# Nanobody mutations at a strand-and-loop site on a copper-binding protein

A glutamate on a strand of the target, a copper-binding protein, was the most distinctive residue of the site, taking hydrogen bonds from the nanobody while nonpolar side chains lay against it. No experimental data were used, and all structures and effects on binding were predicted by computation.

Target sequence, possibly a single domain of the protein: MKTYLKPLLAALALTATPTLPALAHHSYSMFDMNKMIELKATVTRFKWQNPHAFIEADVAIPNGTEHWAIEMTSPNNLIQSGWKRTSLKPGDKVTLYVHPLRSGARGGSYAGVRFADGSTLGEVK

Starting nanobody (VHH): QVQLVETGGGLVQAGGSLRLSCAASGRTFSDLTIAWFRQAPGTEREFVALIFSAGPTLYADSVKGRFVISRDNDKNMAYLQMNSLKSEDTAIYYCGARPSLVVAPVFSPSGFDYWGQGTQVTVSS

Predicted complex (target, then binder):
Amino acid sequence: MKTYLKPLLAALALTATPTLPALAHHSYSMFDMNKMIELKATVTRFKWQNPHAFIEADVAIPNGTEHWAIEMTSPNNLIQSGWKRTSLKPGDKVTLYVHPLRSGARGGSYAGVRFADGSTLGEVK
Amino acid sequence: QVQLVETGGGLVQAGGSLRLSCAASGRTFSDLTIAWFRQAPGTEREFVALIFSAGPTLYADSVKGRFVISRDNDKNMAYLQMNSLKSEDTAIYYCGARPSLVVAPVFSPSGFDYWGQGTQVTVSS
């Protein structure tokens, strides 16, 4: 007359959440200056503005593109390093070298560029 | 998947030059970022130079102006030309590689997936 007790196996799937560096936050910059990534990109916008210029680009990935925003220094500093407000325009195909955000968001700090003609600016040669 | 073999090490007097070679096989070489690291006895493996798949380069401050990294994608070869050698350049030199377009440390051995067995460079005074 008694129903057999079925053990209810509650499988606790303990998914390991990655501990991001930002959770153990210190006085680090938001960019990981120890990393550099190489991005095959098509420029969507070149923001030539103070206090920081920005490159916005669609970055090639296996199944399409991702939008990235890359922070640069001021236009005045960029001119001293060989940049002009006309150095990039929408549609330009470039390789970007970036110090990524520690958060893992799609962005980082400008480290270098290789233009279609093979010339470079920035930390890379 | 990738096999790397370093050659060109040896004994050289201070002020002299050596050229190291890194031969790659297995995977399309033009898709790889190549780096040289070195290790002296009692130390950790330290970054020397890197060349990205698109051609731009990075150097450790201690070797800038003396060492030149290059690649020949047709021969699946990377090279490290070492000039003005100093006794502190004495180490085992390792060629490391990783696929391009990945987010990884560039100044740390942990950023590289494939390694050669190394070649000894000894600089005598």

Residues were numbered sequentially along each chain, without an antibody numbering scheme. The glutamate, target Glu38, hydrogen-bonded to Ser53 and the Ala54 backbone in the binder's CDR2. That loop also covered target Met36, Tyr97, Arg114 and Val124, while CDR3 ran along the target from Asn34 to Lys40.

## P105E

The first variant replaced CDR3 Pro105, which rested against target Lys35, with glutamate. It was predicted to bind more tightly and became the best design so far. Glu105 still lay against Lys35. A negative charge beside the lysine may have helped, although no salt bridge was seen.

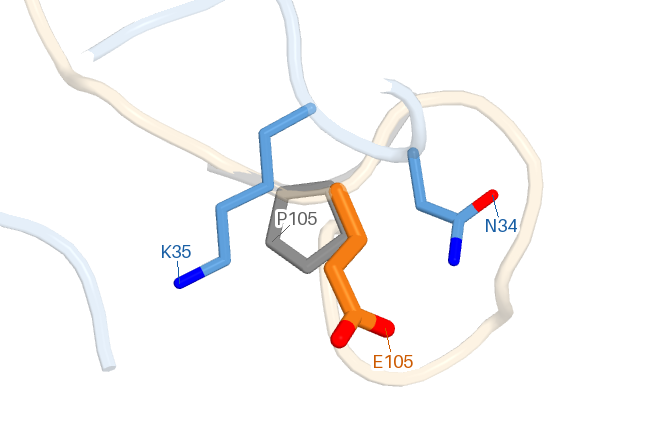
P105E beside target Asn34 and Lys35, with the old side chain in gray, the new one in orange and target residues in blue. In every panel, a dashed line is a polar contact in that particular model; only those that persist from model to model count as bonds in the text.

## D113E

In the design carrying P105E, CDR3 Asp113 formed a salt bridge with target Lys2. Lengthening it to glutamate was expected to reduce affinity, so aspartate stayed. Glu113 kept the charge but made no lasting contact with the target.

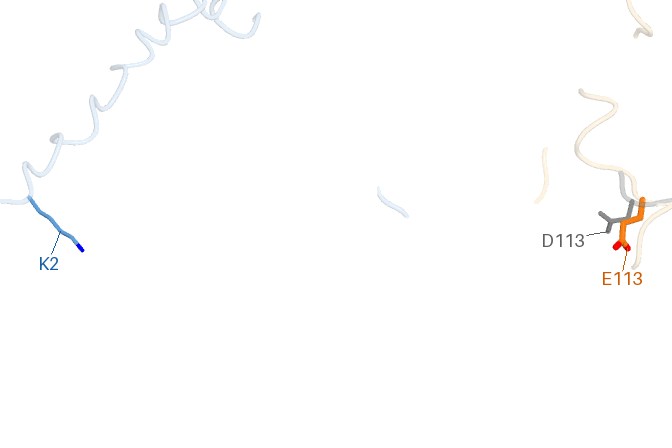
D113E near target Lys2.

## V103M

Methionine replaced CDR3 Val103, which touched target Leu5, Ile37 and Pro100 and shared a backbone hydrogen bond with Thr3. The variant was predicted to bind far more weakly and was dropped. It could not be placed reliably on the target. A compact, branched side chain probably fitted this nonpolar patch better than a long, flexible one.

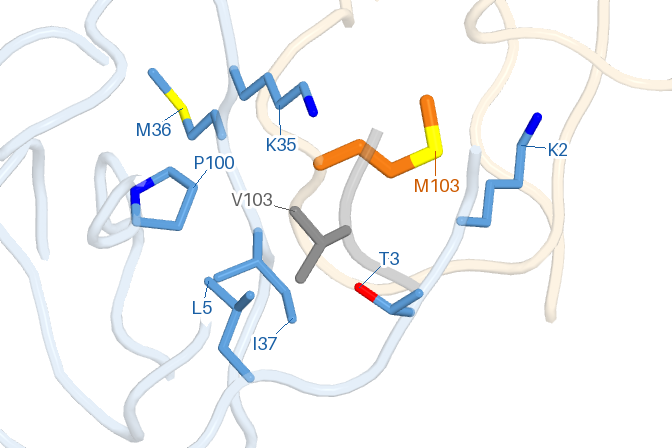
V103M laid onto the earlier pose, among target residues including Thr3, Leu5, Ile37 and Pro100.

## S100K

Ser100 in CDR3, which only grazed target Glu38, became lysine. A large loss of affinity was predicted, and serine was retained. No dependable binding arrangement emerged. Despite the complementary charge nearby, lysine may have been too long for the position.

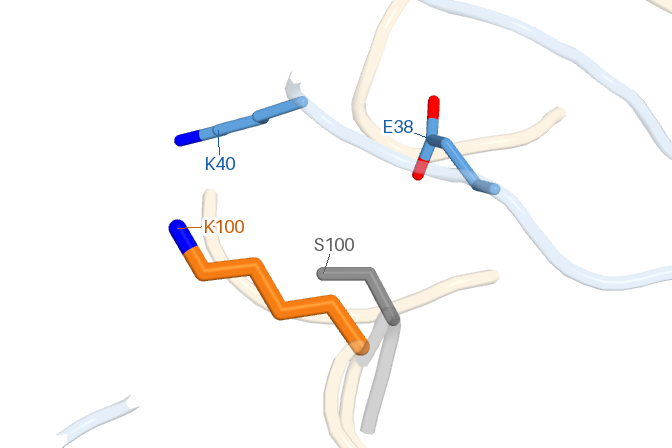
S100K superimposed on the earlier pose, with target Glu38 and Lys40.

## S100G

Glycine removed the side chain of the same binder serine at the edge of target Glu38. This too was expected to reduce affinity sharply and was set aside, with no trustworthy model of the complex. Bulk could not explain both mutations, so serine's hydroxyl or its influence on loop shape may have mattered.

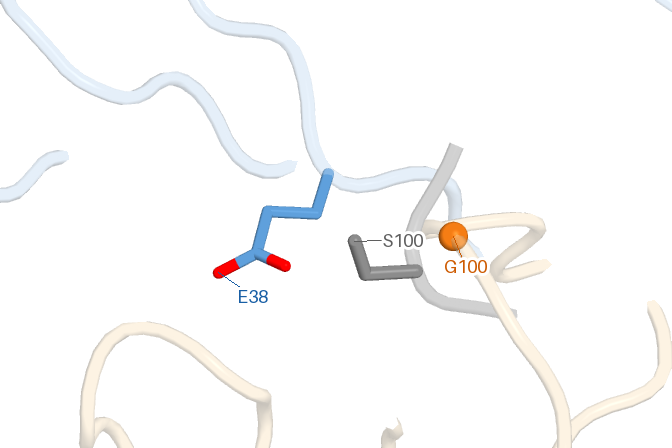
S100G overlaid on the earlier pose beside target Glu38.

## P56V

Valine replaced CDR2 Pro56, which sat against target Tyr97, Arg114 and Val124. Predicted affinity was essentially unchanged, and proline stayed. Val56 touched the same residues, suggesting that a similarly sized nonpolar group could serve. Elsewhere, binder Arg98 gained a hydrogen bond to the target Met36 backbone, while binder Phe52 lost contact with target Val124.

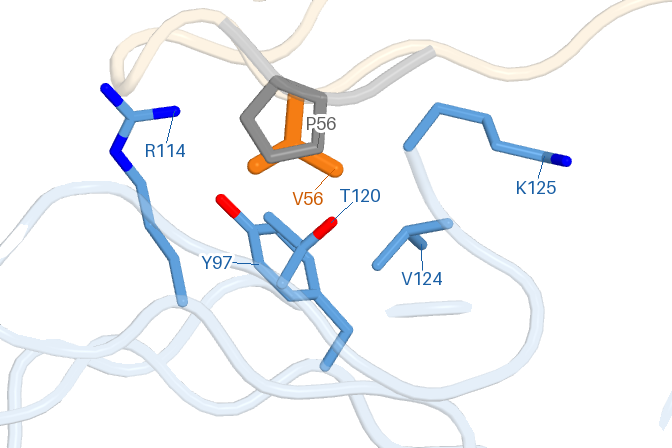
P56V with target Tyr97, Arg114, Thr120, Val124 and Lys125.

## A54N + T57F

This variant changed CDR2 Ala54 to asparagine and Thr57 to phenylalanine. The Ala54 backbone had hydrogen-bonded to target Glu38 and Arg114, and the Thr57 backbone to that of target Lys125. The pair was predicted to bind much more weakly and was not kept. Its placement was uncertain. Either larger side chain might have disturbed the backbone bonds, but their effects could not be separated here.

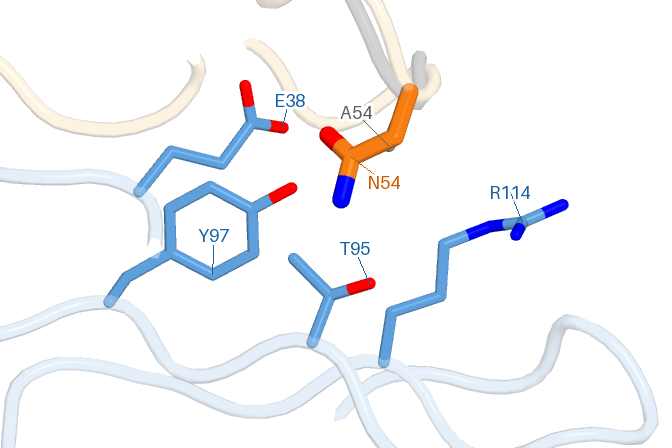
A54N laid onto the earlier pose, with target Glu38, Thr95, Tyr97 and Arg114.

## S53N

Asparagine took the place of CDR2 Ser53, a hydrogen-bond partner of target Glu38. The mutation was expected to reduce affinity greatly and was discarded. No reliable complex was obtained. Asparagine can also donate hydrogen bonds, but its larger amide may not have fitted where the hydroxyl had.

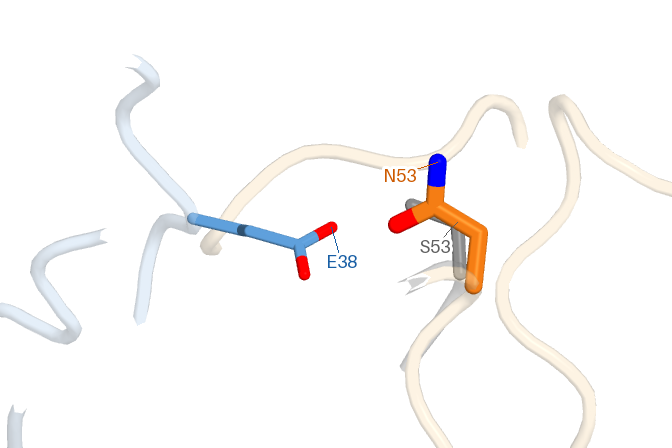
S53N superimposed on the earlier pose next to target Glu38.

## T57W

Binder Thr57, whose backbone paired with that of target Lys125, was mutated alone to tryptophan. Far weaker binding was predicted, so threonine remained. The new contacts could not be established. A bulky aromatic may have disrupted the local backbone geometry, which would also fit the variant containing T57F.

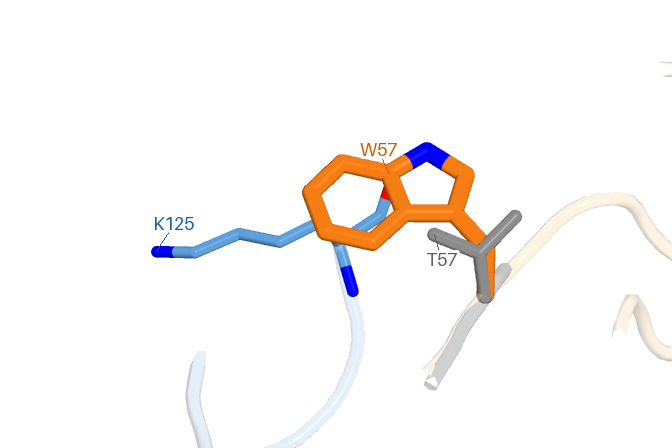
T57W overlaid on the earlier pose beside target Lys125.

## S53R

Arginine replaced binder Ser53, exchanging the hydroxyl bonded to target Glu38 for a positive charge. The variant was predicted to bind far more weakly and was dropped. It had no well-defined position on the target. As with asparagine, extra size seemed the likely problem, and opposite charge did not compensate.

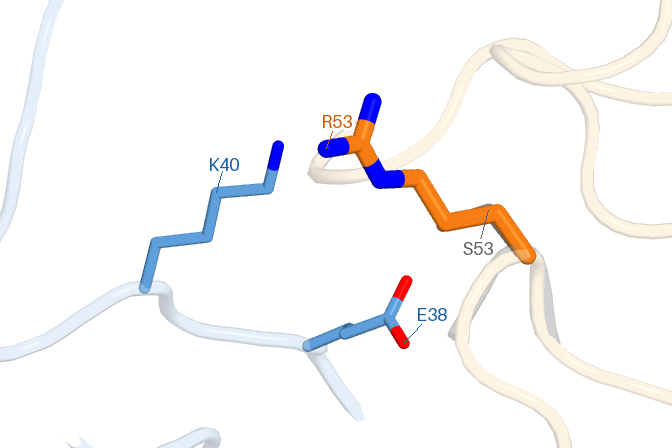
S53R laid onto the earlier pose, with target Glu38 and Lys40.

## P56L

Binder Pro56, in contact with target Tyr97, Arg114 and Val124, became leucine. This was expected to reduce affinity and was not carried forward. Leu56 kept those neighbors and also reached target Thr120 and Lys125. Since valine had been tolerated, leucine perhaps crowded the patch despite touching more of it.

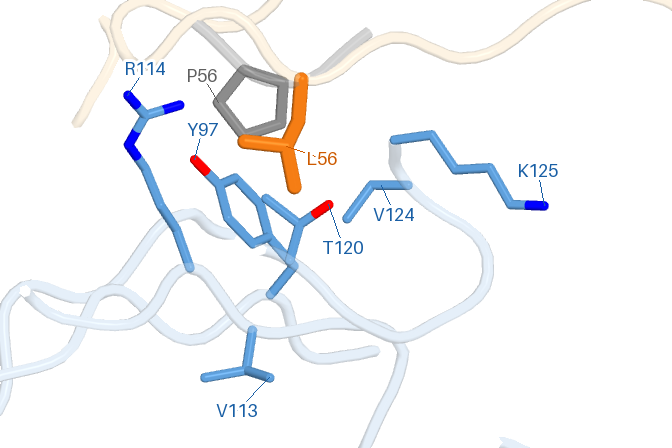
P56L among target Tyr97, Val113, Arg114, Thr120, Val124 and Lys125.

## D113A

Alanine removed the carboxylate through which binder Asp113 paired with target Lys2. Predicted binding stayed about the same, and the mutation was not adopted. Ala113 had no persistent target contact, while binder Arg98 gained a hydrogen bond to the target Met36 backbone. The salt bridge was apparently either dispensable or compensated.

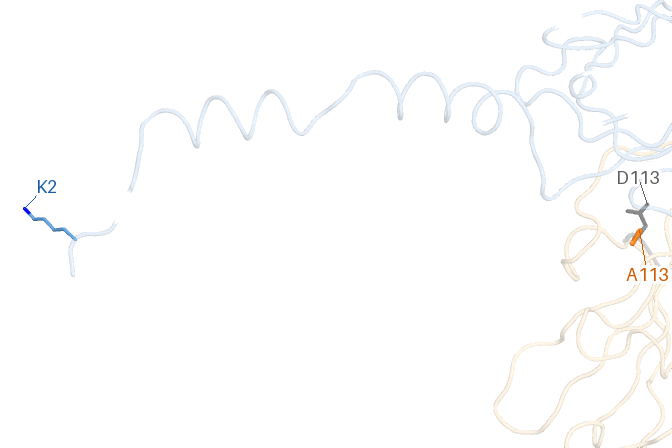
D113A near target Lys2.

## D113Y

Tyrosine was next substituted for binder Asp113, the partner of target Lys2. Little change in affinity was expected, and aspartate again stayed. Tyr113 did not engage the target steadily, and the bond from binder Arg98 to target Met36 reappeared. Every substitution here lost the salt bridge, so that loss alone did not explain the D113E result.

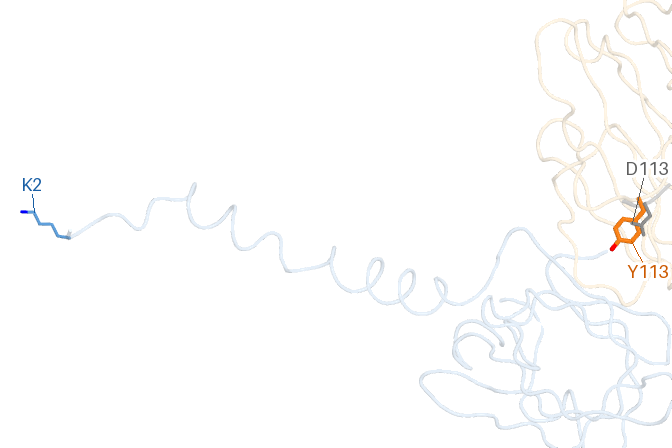
D113Y alongside target Lys2.

## F112E

CDR3 Phe112, which only brushed target Lys2, became glutamate. The variant was predicted to bind much more weakly and was rejected. No credible complex emerged, and so faint an original contact did not explain the drop. The ring may have supported CDR3 from within the nanobody.

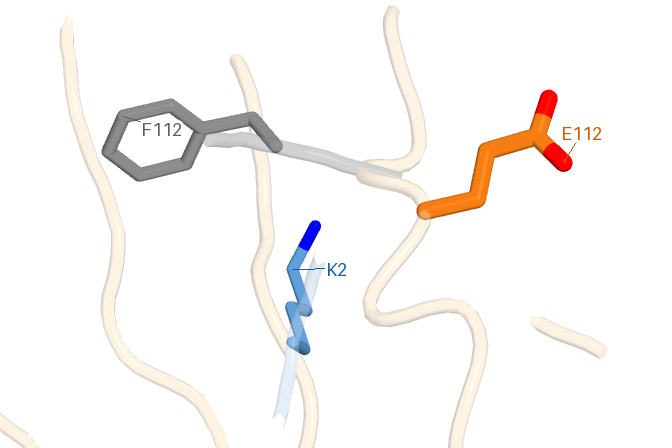
F112E superimposed on the earlier pose near target Lys2.

## S53D

Aspartate replaced binder Ser53 at its hydrogen bond to target Glu38. Predicted affinity fell steeply, and serine was kept. The binding geometry was unresolved. Repulsion between carboxylates may have contributed, but neutral, positive and negative replacements had all fared badly, pointing to a need for the small hydroxyl.

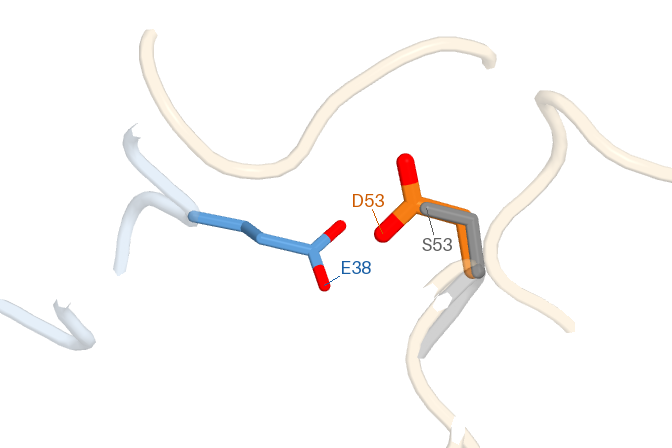
S53D overlaid on the earlier pose beside target Glu38.

## L101G

CDR3 Leu101, only lightly touching target Ile37 and Glu38 in the best design so far, was cut back to glycine. The mutation was expected to enhance affinity and was carried forward with P105E. Gly101 made the same marginal contacts, which left the gain unexplained. Greater backbone freedom may have let neighboring residues settle.

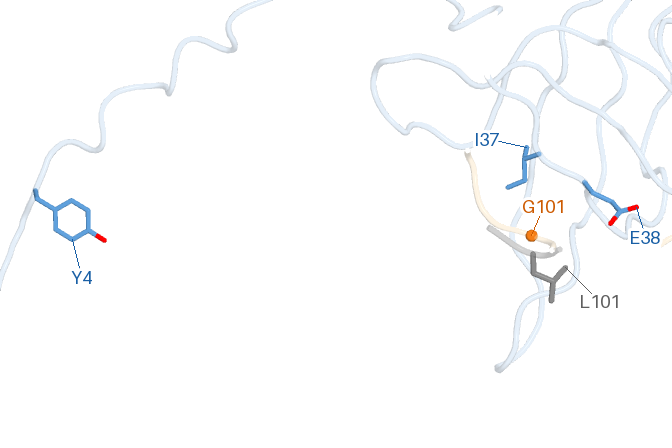
L101G with target Tyr4, Ile37 and Glu38.

## V106I + F107R

In CDR3, Val106 became isoleucine and Phe107 became arginine. Val106 had lain against target Met36 and shared a backbone hydrogen bond with Asn34, whereas Phe107 by then had no stable target contact. The variant was predicted to bind far more tightly, and both mutations were kept.

Ile106 preserved valine's interactions, Arg107 found no steady partner, and binder Leu58 lost contact with target Met36. Isoleucine may have fitted the methionine better, or arginine may have suited an exposed position. Neither mutation was tested alone.

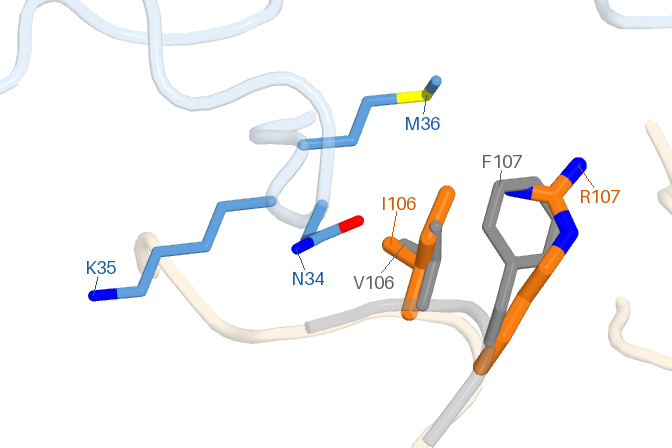
V106I + F107R beside target Asn34, Lys35 and Met36.

## P105E + L101G + V106I + F107R

The best design overall combined these mutations. It was predicted to bind far more tightly than the starting nanobody, with a confidently modelled interface.

Final sequence: QVQLVETGGGLVQAGGSLRLSCAASGRTFSDLTIAWFRQAPGTEREFVALIFSAGPTLYADSVKGRFVISRDNDKNMAYLQMNSLKSEDTAIYYCGARPSGVVAEIRSPSGFDYWGQGTQVTVSS

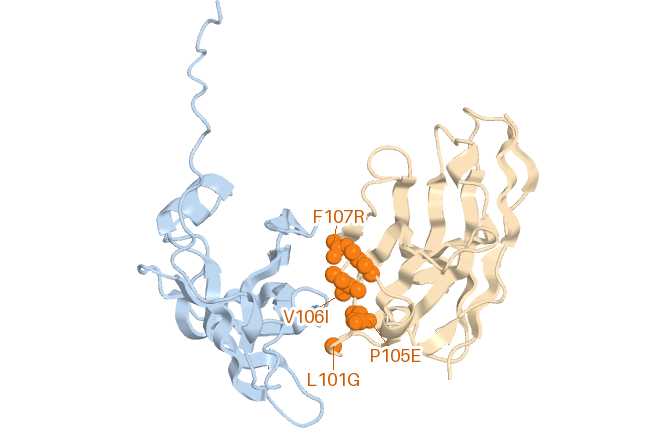
The whole final complex, with the target in pale blue, the binder in pale orange and side chains that differ from the start as orange spheres.

## What the predictions favored

Around target Glu38, the predictions favored small hydroxyl side chains at binder Ser53 and Ser100, both hydrogen-bonded to it in the final model. Backbone bonds tied binder Ala54 to target Glu38 and Arg114, Thr57 to target Lys125, Ala104 to target Met36, and Ile106 to target Asn34.

Nonpolar side chains supplied much of the packing. Binder Phe52, never varied, lay against target Met36, Glu38, Tyr97 and Val124. Compact proline or valine suited binder position 56, valine suited 103, and isoleucine at 106 was favored together with arginine at 107. Glycine was preferred at 101, as was glutamate at 105 beside target Lys35.

The predictions argued against replacing either serine, against longer side chains at binder positions 56 and 103, against a bulky aromatic at 57, and against glutamate at 112 or 113. The salt bridge to target Lys2 appeared optional.